A tryptophan set in a loop is the landmark of this site on bacterial protoporphyrinogen oxidase. The site also offers several arginines and a hydrophobic helical patch, and the design facing it is a 93-residue minibinder.

Target sequence: MEKICIIYDSKHNMNTEKLVLSLKETYDSIDIIKVNNFDINTLNNYQKIGLASGIYWRKFSKNIEELLNKILDSDVKNLFFIYTSGVGRVRYEKKLIKRLEEKNKICLGIFSCKGFDNYGPFKLIGGINKGKPNEDDTQNLIKFLKNIY

Starting binder: GLKDARLFRKMLKKAVKLAKKVDKYIDLSDDDIDQEALQYHKNQLRIRAKKVKKSKLSKKNKARLIEFIVETAKMLKRWSGSKDNLIEEILFN

Modelled complex:
Amino acid sequence: MEKICIIYDSKHNMNTEKLVLSLKETYDSIDIIKVNNFDINTLNNYQKIGLASGIYWRKFSKNIEELLNKILDSDVKNLFFIYTSGVGRVRYEKKLIKRLEEKNKICLGIFSCKGFDNYGPFKLIGGINKGKPNEDDTQNLIKFLKNIY
Amino acid sequence: GLKDARLFRKMLKKAVKLAKKVDKYIDLSDDDIDQEALQYHKNQLRIRAKKVKKSKLSKKNKARLIEFIVETAKMLKRWSGSKDNLIEEILFN
């Protein structure tokens, strides 16, 4: 039986946590674990690992980036990624795929959507993307995971 | 009045659209900064600021839009490390 774990960090505005926890209504068998609660010694229990956070300054959160480095040196082969951002996709996806390839890892897919963003000039107007992620984003994530299974 | 508020909303939409383009440029850029693209975005900020200053907006609403454009320029400067006078130009020209 394939085991899947999604490990997430949602430090600033809860965008990522809201999105990934919504998956529990559809996928009972997926472990969804906050990065600070994840026990690295359980890593080999999983055939597929998902990493999820918001993207800030072209990076996942520090904790997710550090965990990725450990996973890249592990026996786990199959990774996927979930992120939120204020304005859309980021160049980091290309770098991320290259990092996986250099360590002989398989990227099963990358999911992204817009999230509420209150950074820089956007704070002066109360943020952008209010209400994001929304139910449509959740349904799209559910579809993405069907392709991962 | 109503004219000032309508014009403000119209010009704010354009400033927000430019800020989103700047943010996307930063997010999609390689570690090696494309200096031509950087200059293009700086020029777009200059143009937007000039349009605000020459508009029929109230002094209050001009100041609000200039502040928004300055915050966008600060975002670009923080990322690029550029040593120029763009923010001073926007504020004082």
């Amino acid at each position: 039986m394939e085991k899947i774990c999604i490990i997430y960090d949602s430090k600033h505005n809860m965008n990522t946590e809201k999105l990934v926890l919504s998956l529990k209504e559809t996928y009972d068998s997926i472990d969804i674990i906050k990065v600070n609660n994840f026990d690295i010694n359980t890593l080999n229990n999983y055939q597929k690992i998902g990493l999820a956070s918001g993207i800030y300054w072209r990076k996942f959160s520090k904790n997710i980036e550090e965990l990725l480095n450990k996973i890249l040196d592990s026996d786990v082969k199959n990774l996927f990624f979930i992120y939120t951002s204020g304005v859309g996709r980021v160049r980091y996806e290309k770098k991320l795929i290259k990092r996986l390839e250099e360590k002989n890892k398989i990227c099963l897919g990358i999911f992204s959507c817009k999230g509420f963003d209150n950074y820089g000039p956007f704070k002066l107007i109360g943020g952008i993307n209010k209400g994001k992620p929304n139910e449509d984003d959740t349904q799209n994530l559910i579809k993405f995971l069907k392709n991962i299974y | 009045g109503l004219k000032d508020a309508r014009l403000f909303r119209k010009m704010l939409k354009k400033a927000v659209k430019l800020a989103k383009k700047v943010d996307k440029y930063i997010d999609l850029s390689d570690d090696d900064i494309d200096q031509e693209a950087l200059q293009y975005h700086k020029n777009q900020l200059r143009i937007r600021a000039k349009k605000v200053k020459k508009s029929k907006l109230s002094k209050k609403n001009k100041a609000r839009l200039i502040e928004f454009i300055v915050e966008t320029a600060k975002m670009l400067k923080r990322w690029s490390g550029s040593k120029d006078n763009l923010i001073e130009e926007i504020l004082f020209n």

Every structure and outcome here is a model's prediction, untested by experiment. Each candidate makes swaps in the reference, the best binder so far.

## Candidate 1

Problem: In binder helix 1, A19 rests on target F122, while D27 touches target V90 and shares a backbone hydrogen bond with R91. What does A19M/D27Y do?

Solution: Predicted binding is sharply reduced, and no reliable bound arrangement emerges. Added bulk may be the trouble, but neither swap can be blamed alone.

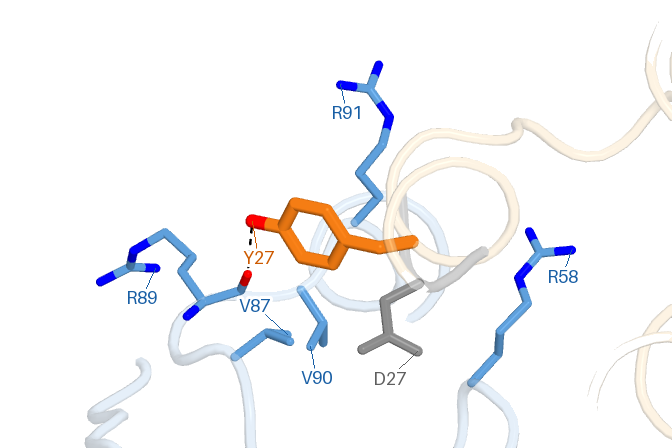
D27Y, old side chain gray and new orange, with target R58, V87, V90 and R91 in blue. These views use one predicted model apiece and draw its polar contacts as dashes; the text goes by what most predictions agree on, which may be fewer bonds.

## Candidate 2

Problem: E71, in binder helix 3, lies against target P121 and L124 and forms a salt bridge with K123. How does E71I fare?

Solution: The swap reduces predicted binding. Isoleucine touches target G120, P121 and L124, but that packing apparently cannot repay the lost charge pair.

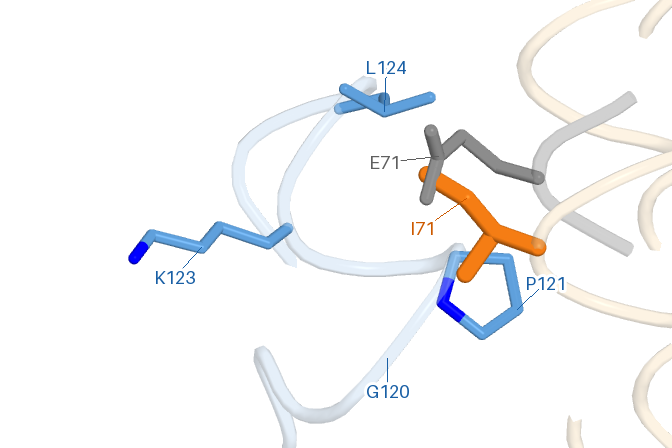
E71I with target G120, P121, K123 and L124.

## Candidate 3

Problem: The backbone of binder loop residue S29 hydrogen-bonds to target R58. What follows from S29P?

Solution: Predicted binding is essentially unchanged, so the reference stays. Proline only grazes target R58 and K95, and binder D30 trades target R91 for R58, perhaps offsetting the loop's lost bonds.

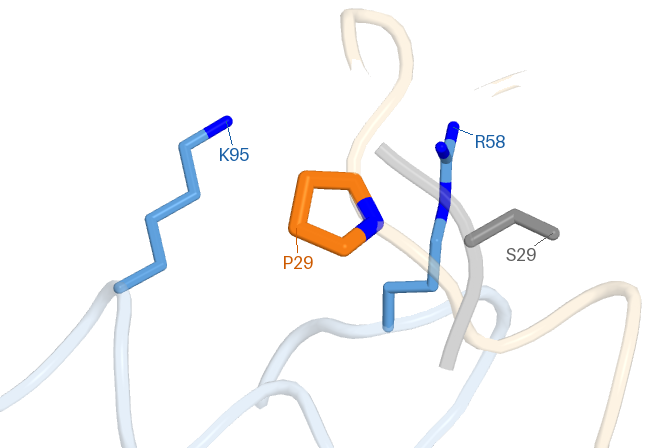
S29P with target R58 and K95, the old binder overlaid on the new pose.

## Candidate 4

Problem: Binder A19 touches target F122, while L28, ending helix 1, touches target V90 and hydrogen-bonds to R91 through its backbone. What about A19G/L28Q?

Solution: Predicted binding is improved, and this becomes the reference. Q28 adds a hydrogen bond to the backbone of target R89. G19 hardly reaches target F122, but binder D23 and F68 now meet that ring. Either swap could be responsible.

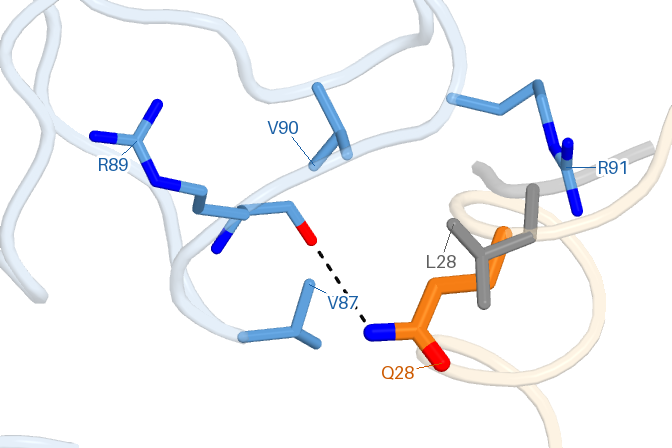
L28Q with target V87, R89, V90 and R91.

## Candidate 5

Problem: Binder I26 lies against target W57 and R58, its backbone bonding to R58, and binder E67 touches target L124. What comes of I26L/E67S?

Solution: The pair reduces predicted binding. Both new residues only brush their partners, suggesting that altered branching and a shorter side chain loosen the fit.

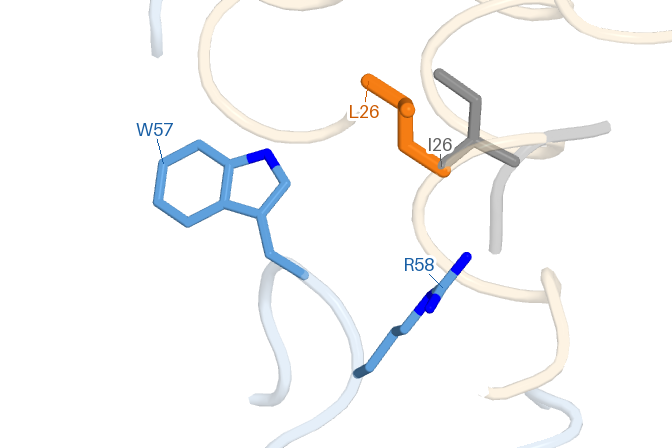
I26L with target W57 and R58.

## Candidate 6

Problem: Binder D27 now touches target V87 and retains its backbone bond with R91. What does D27Y do alone?

Solution: It improves predicted binding and is carried forward. Tyrosine keeps that bond, nestles among target I55, W57, R58, V87 and V90, and hydrogen-bonds to the W57 backbone. A ring with a polar tip seems to suit these loops. The loss in candidate 1 therefore probably involves A19M or the different background.

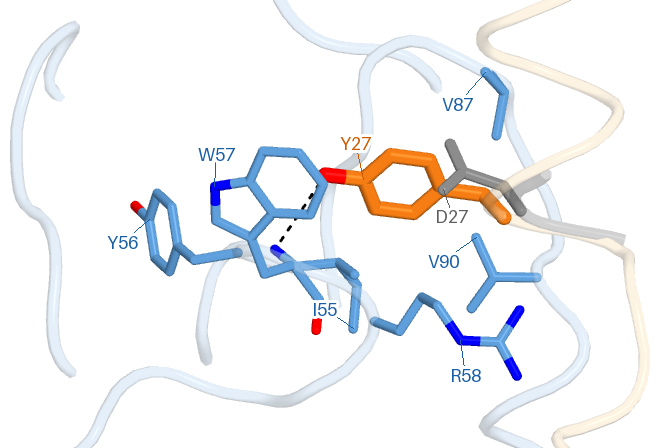
D27Y with target I55, Y56, W57, R58, V87 and V90.

## Candidate 7

Problem: W79, in binder helix 3, only skims target W57 and R58. How does W79F fare?

Solution: Predicted binding is greatly reduced. Phenylalanine meets target R58, but binder Y27 loses its hydrogen bonds to target W57 and R91, and binder I26 its bond to target R58. Tryptophan may help hold the end of helix 1 in place.

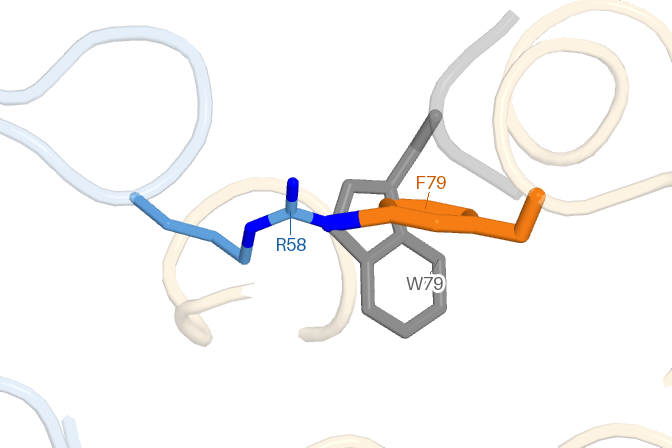
W79F with target R58, the old binder overlaid on the new pose.

## Candidate 8

Problem: Binder Q28 bonds to the backbone of target R89, and binder W79 grazes target W57 and R58. What does Q28R/W79F bring?

Solution: It strongly reduces predicted binding. R28 loses the bond and scarcely reaches target R91, while F79 brushes target R58. Since W79F alone is so costly, the arginine's share is unclear.

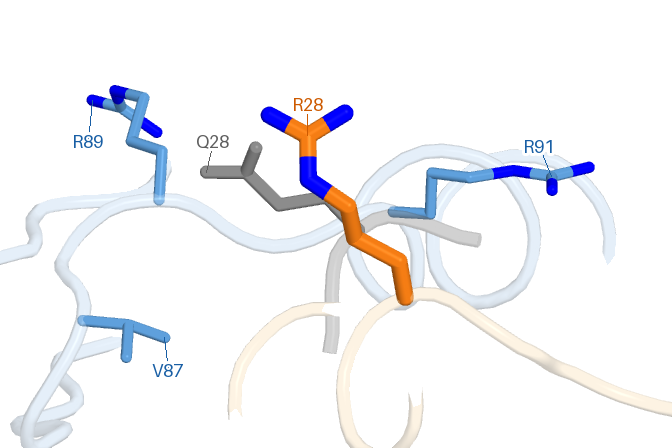
Q28R with target V87, R89 and R91.

## Candidate 9

Problem: F68, in binder helix 3, sits against target P121, F122, L124 and I125. What happens with F68R?

Solution: Predicted binding is heavily reduced, and the binder cannot be placed with confidence. The likely cause is a charge pressed into a hydrophobic patch.

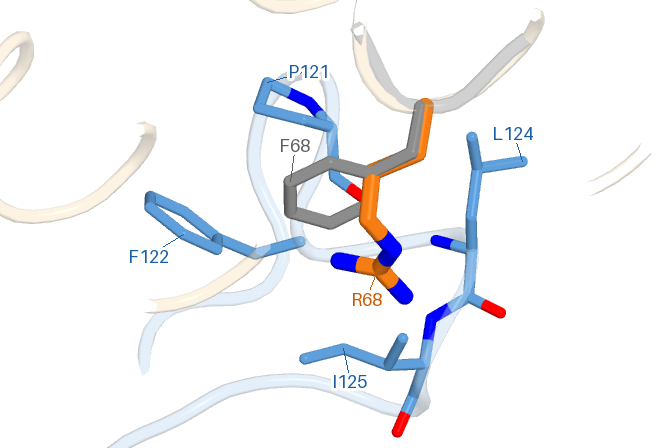
F68R with target P121, F122, L124 and I125, the variant overlaid on the earlier pose.

## Candidate 10

Problem: Binder W79 lies at the fringe of target W57 and R58. What about the small, branched side chain of W79V?

Solution: Here predicted binding is much reduced. Valine grazes the same residues, but binder Y27 loses both hydrogen bonds, as with W79F. This again suggests a supporting role for tryptophan.

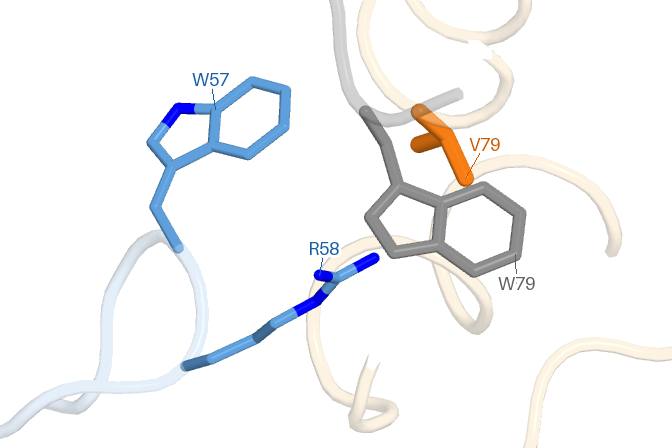
W79V with target W57 and R58.

## Candidate 11

Problem: K20, in binder helix 1, lies along target F122 and I128. What does K20Y do?

Solution: The swap sharply reduces predicted binding. Tyrosine contacts target V87 instead, and binder D23 loses its contact there. Lysine's flexible hydrocarbon stem probably fits where a rigid ring does not.

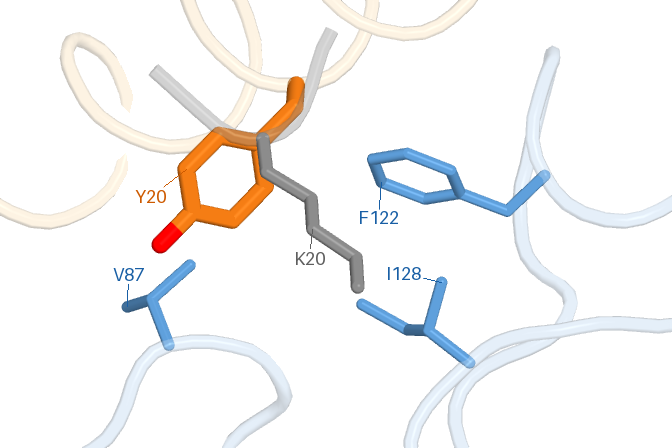
K20Y with target V87, F122 and I128.

## Candidate 12

Problem: The backbone of binder I26 bonds to target R58, and binder D30 pairs with target R91. How does I26E/D30E fare?

Solution: Predicted binding is greatly reduced. E26 only skims target W57, R58 and Y119, E30 finds no lasting partner, and binder Y27 loses its hydrogen bonds. Either swap may unsettle this segment.

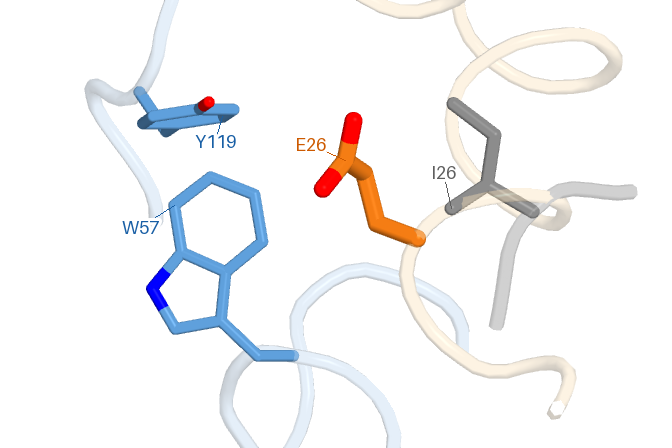
I26E with target W57 and Y119, the old binder overlaid on the new pose.

## Candidate 13

Problem: Binder D31 forms salt bridges with target R58 and K95, while binder T72 hardly reaches target P121. What follows from D31E/T72M?

Solution: Together they strongly reduce predicted binding, leaving no dependable model of the complex. A longer acid might misplace its charge, or methionine might crowd the interface.

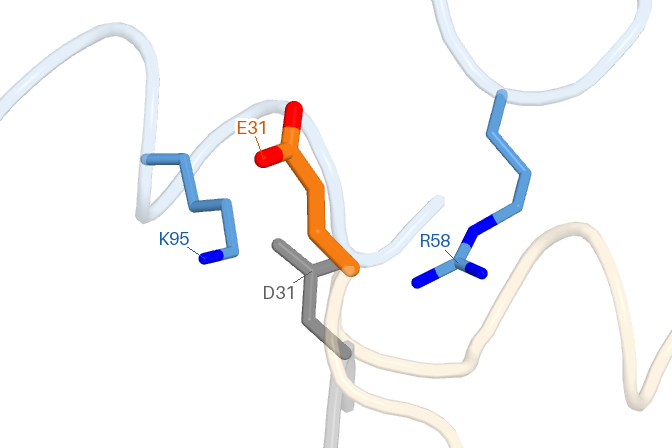
D31E with target R58 and K95.

## Candidate 14

Problem: Binder D23 touches target V87 and F122, close to D117. Binder R78 rests on target W57 and hydrogen-bonds to Y119. What does D23K/R78K do?

Solution: Predicted binding is improved, and both swaps enter the reference. Each lysine keeps its predecessor's contacts, and K23 adds a salt bridge with target D117. Turning repulsion into attraction is a plausible reason, though the pair does not isolate it.

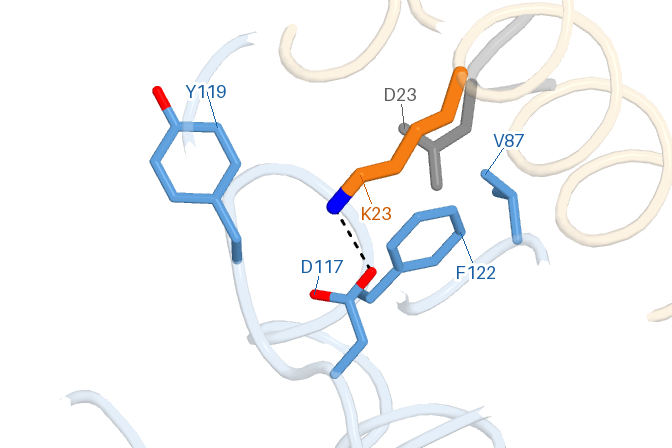
D23K with target V87, D117, Y119 and F122.

## Candidate 15

Problem: In the binder's loop, D30 pairs with target R91, and D31 with target R58 and K95. What about D30Y/D31E?

Solution: These swaps reduce predicted binding. Y30 lies against target R91 and hydrogen-bonds to it, while E31 barely reaches its partners. The lost salt bridges probably outweigh the new contact.

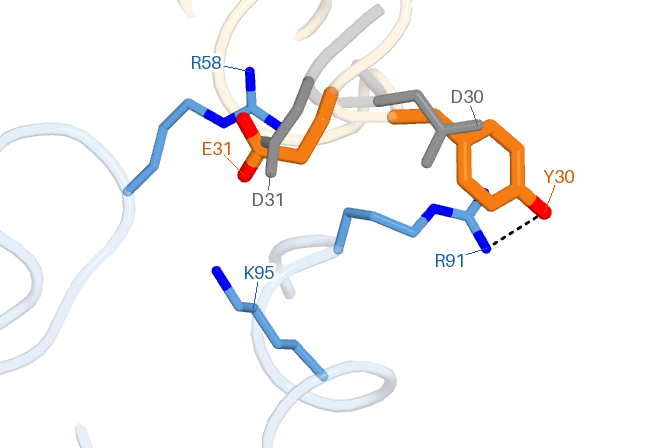
D30Y/D31E with target R58, R91 and K95.

## Candidate 16

Problem: I47, in binder helix 2, has no stable target contact, while binder K78 engages target W57 and Y119. What comes of I47K/K78R?

Solution: Predicted binding is about the same, and the reference stands. K47 likewise finds no partner, and R78 makes lysine's contacts. This points to D23K as the likelier source of the gain in candidate 14.

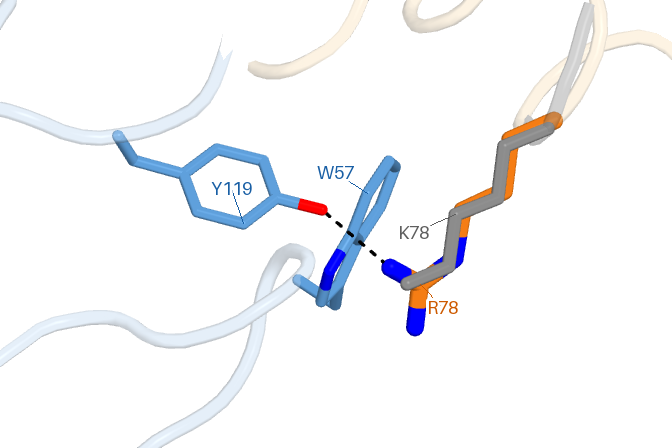
K78R with target W57 and Y119.

## Candidate 17

Problem: Binder K78 meets target W57 and Y119, and binder W79 now rests on target R58. How does K78R/W79Y fare?

Solution: Predicted binding is sharply reduced. R78 still touches target W57 but lacks the Y119 bond, and Y79 only brushes target W57 and R58. With K78R tolerated in candidate 16, losing tryptophan is the probable cause.

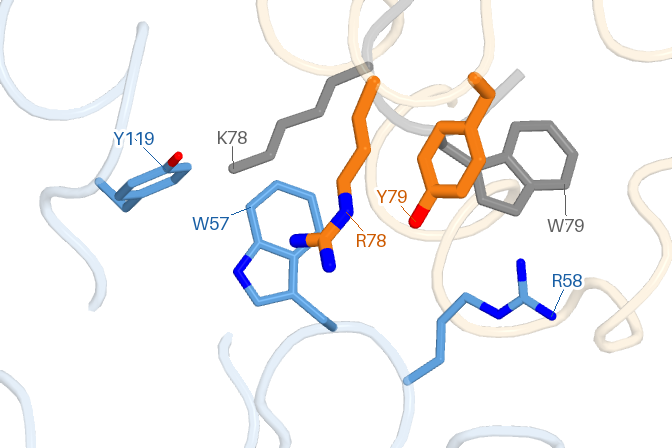
K78R/W79Y with target W57, R58 and Y119.

## Candidate 18

Problem: Binder K24 touches target V87, and binder D30 forms a salt bridge with target R91. What does K24E/D30N do?

Solution: It leaves predicted binding roughly unchanged and is not kept. E24 still touches target V87, while N30 leans on target R91 and hydrogen-bonds to it, perhaps making up for the salt bridge.

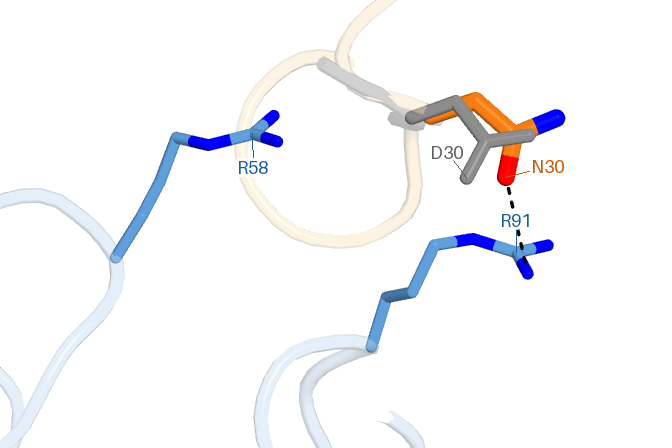
D30N with target R58 and R91.

## What the target wants

The best design is candidate 14, carrying A19G/D23K/D27Y/L28Q/R78K. Its predicted binding is greatly improved over the start, and its interface is modelled with confidence.

Final binder: GLKDARLFRKMLKKAVKLGKKVKKYIYQSDDDIDQEALQYHKNQLRIRAKKVKKSKLSKKNKARLIEFIVETAKMLKKWSGSKDNLIEEILFN

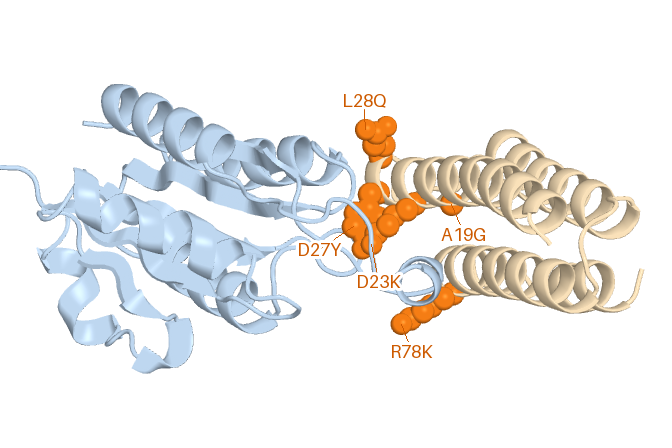
The final complex, target pale blue and binder pale orange, with side chains that differ from the start as orange spheres.

The predictions favor nonpolar cover for the target's P121, F122, L124 and I125. Binder F68 is central, flanked by L12, V16, M75 and the stems of K20, E67 and E71. At the target's loops, they favor tyrosine at binder position 27, apparently supported by tryptophan at 79, and probably a positive charge at 23 facing target D117. Binder G19 and Q28 are favored as a pair.

Toward the target's basic R58, R91 and K95, the models prefer short polar binder side chains: aspartate at 31, and aspartate or possibly asparagine at 30. Either lysine or arginine serves at 78.

In the binder, the predictions argue against arginine at 68, tyrosine at 20, isoleucine at 71 and replacing W79, however modest its direct contact looks. Replacing I26, lengthening the loop's acids and placing methionine at 19 or 72 also look unfavorable, though that evidence comes only from paired swaps.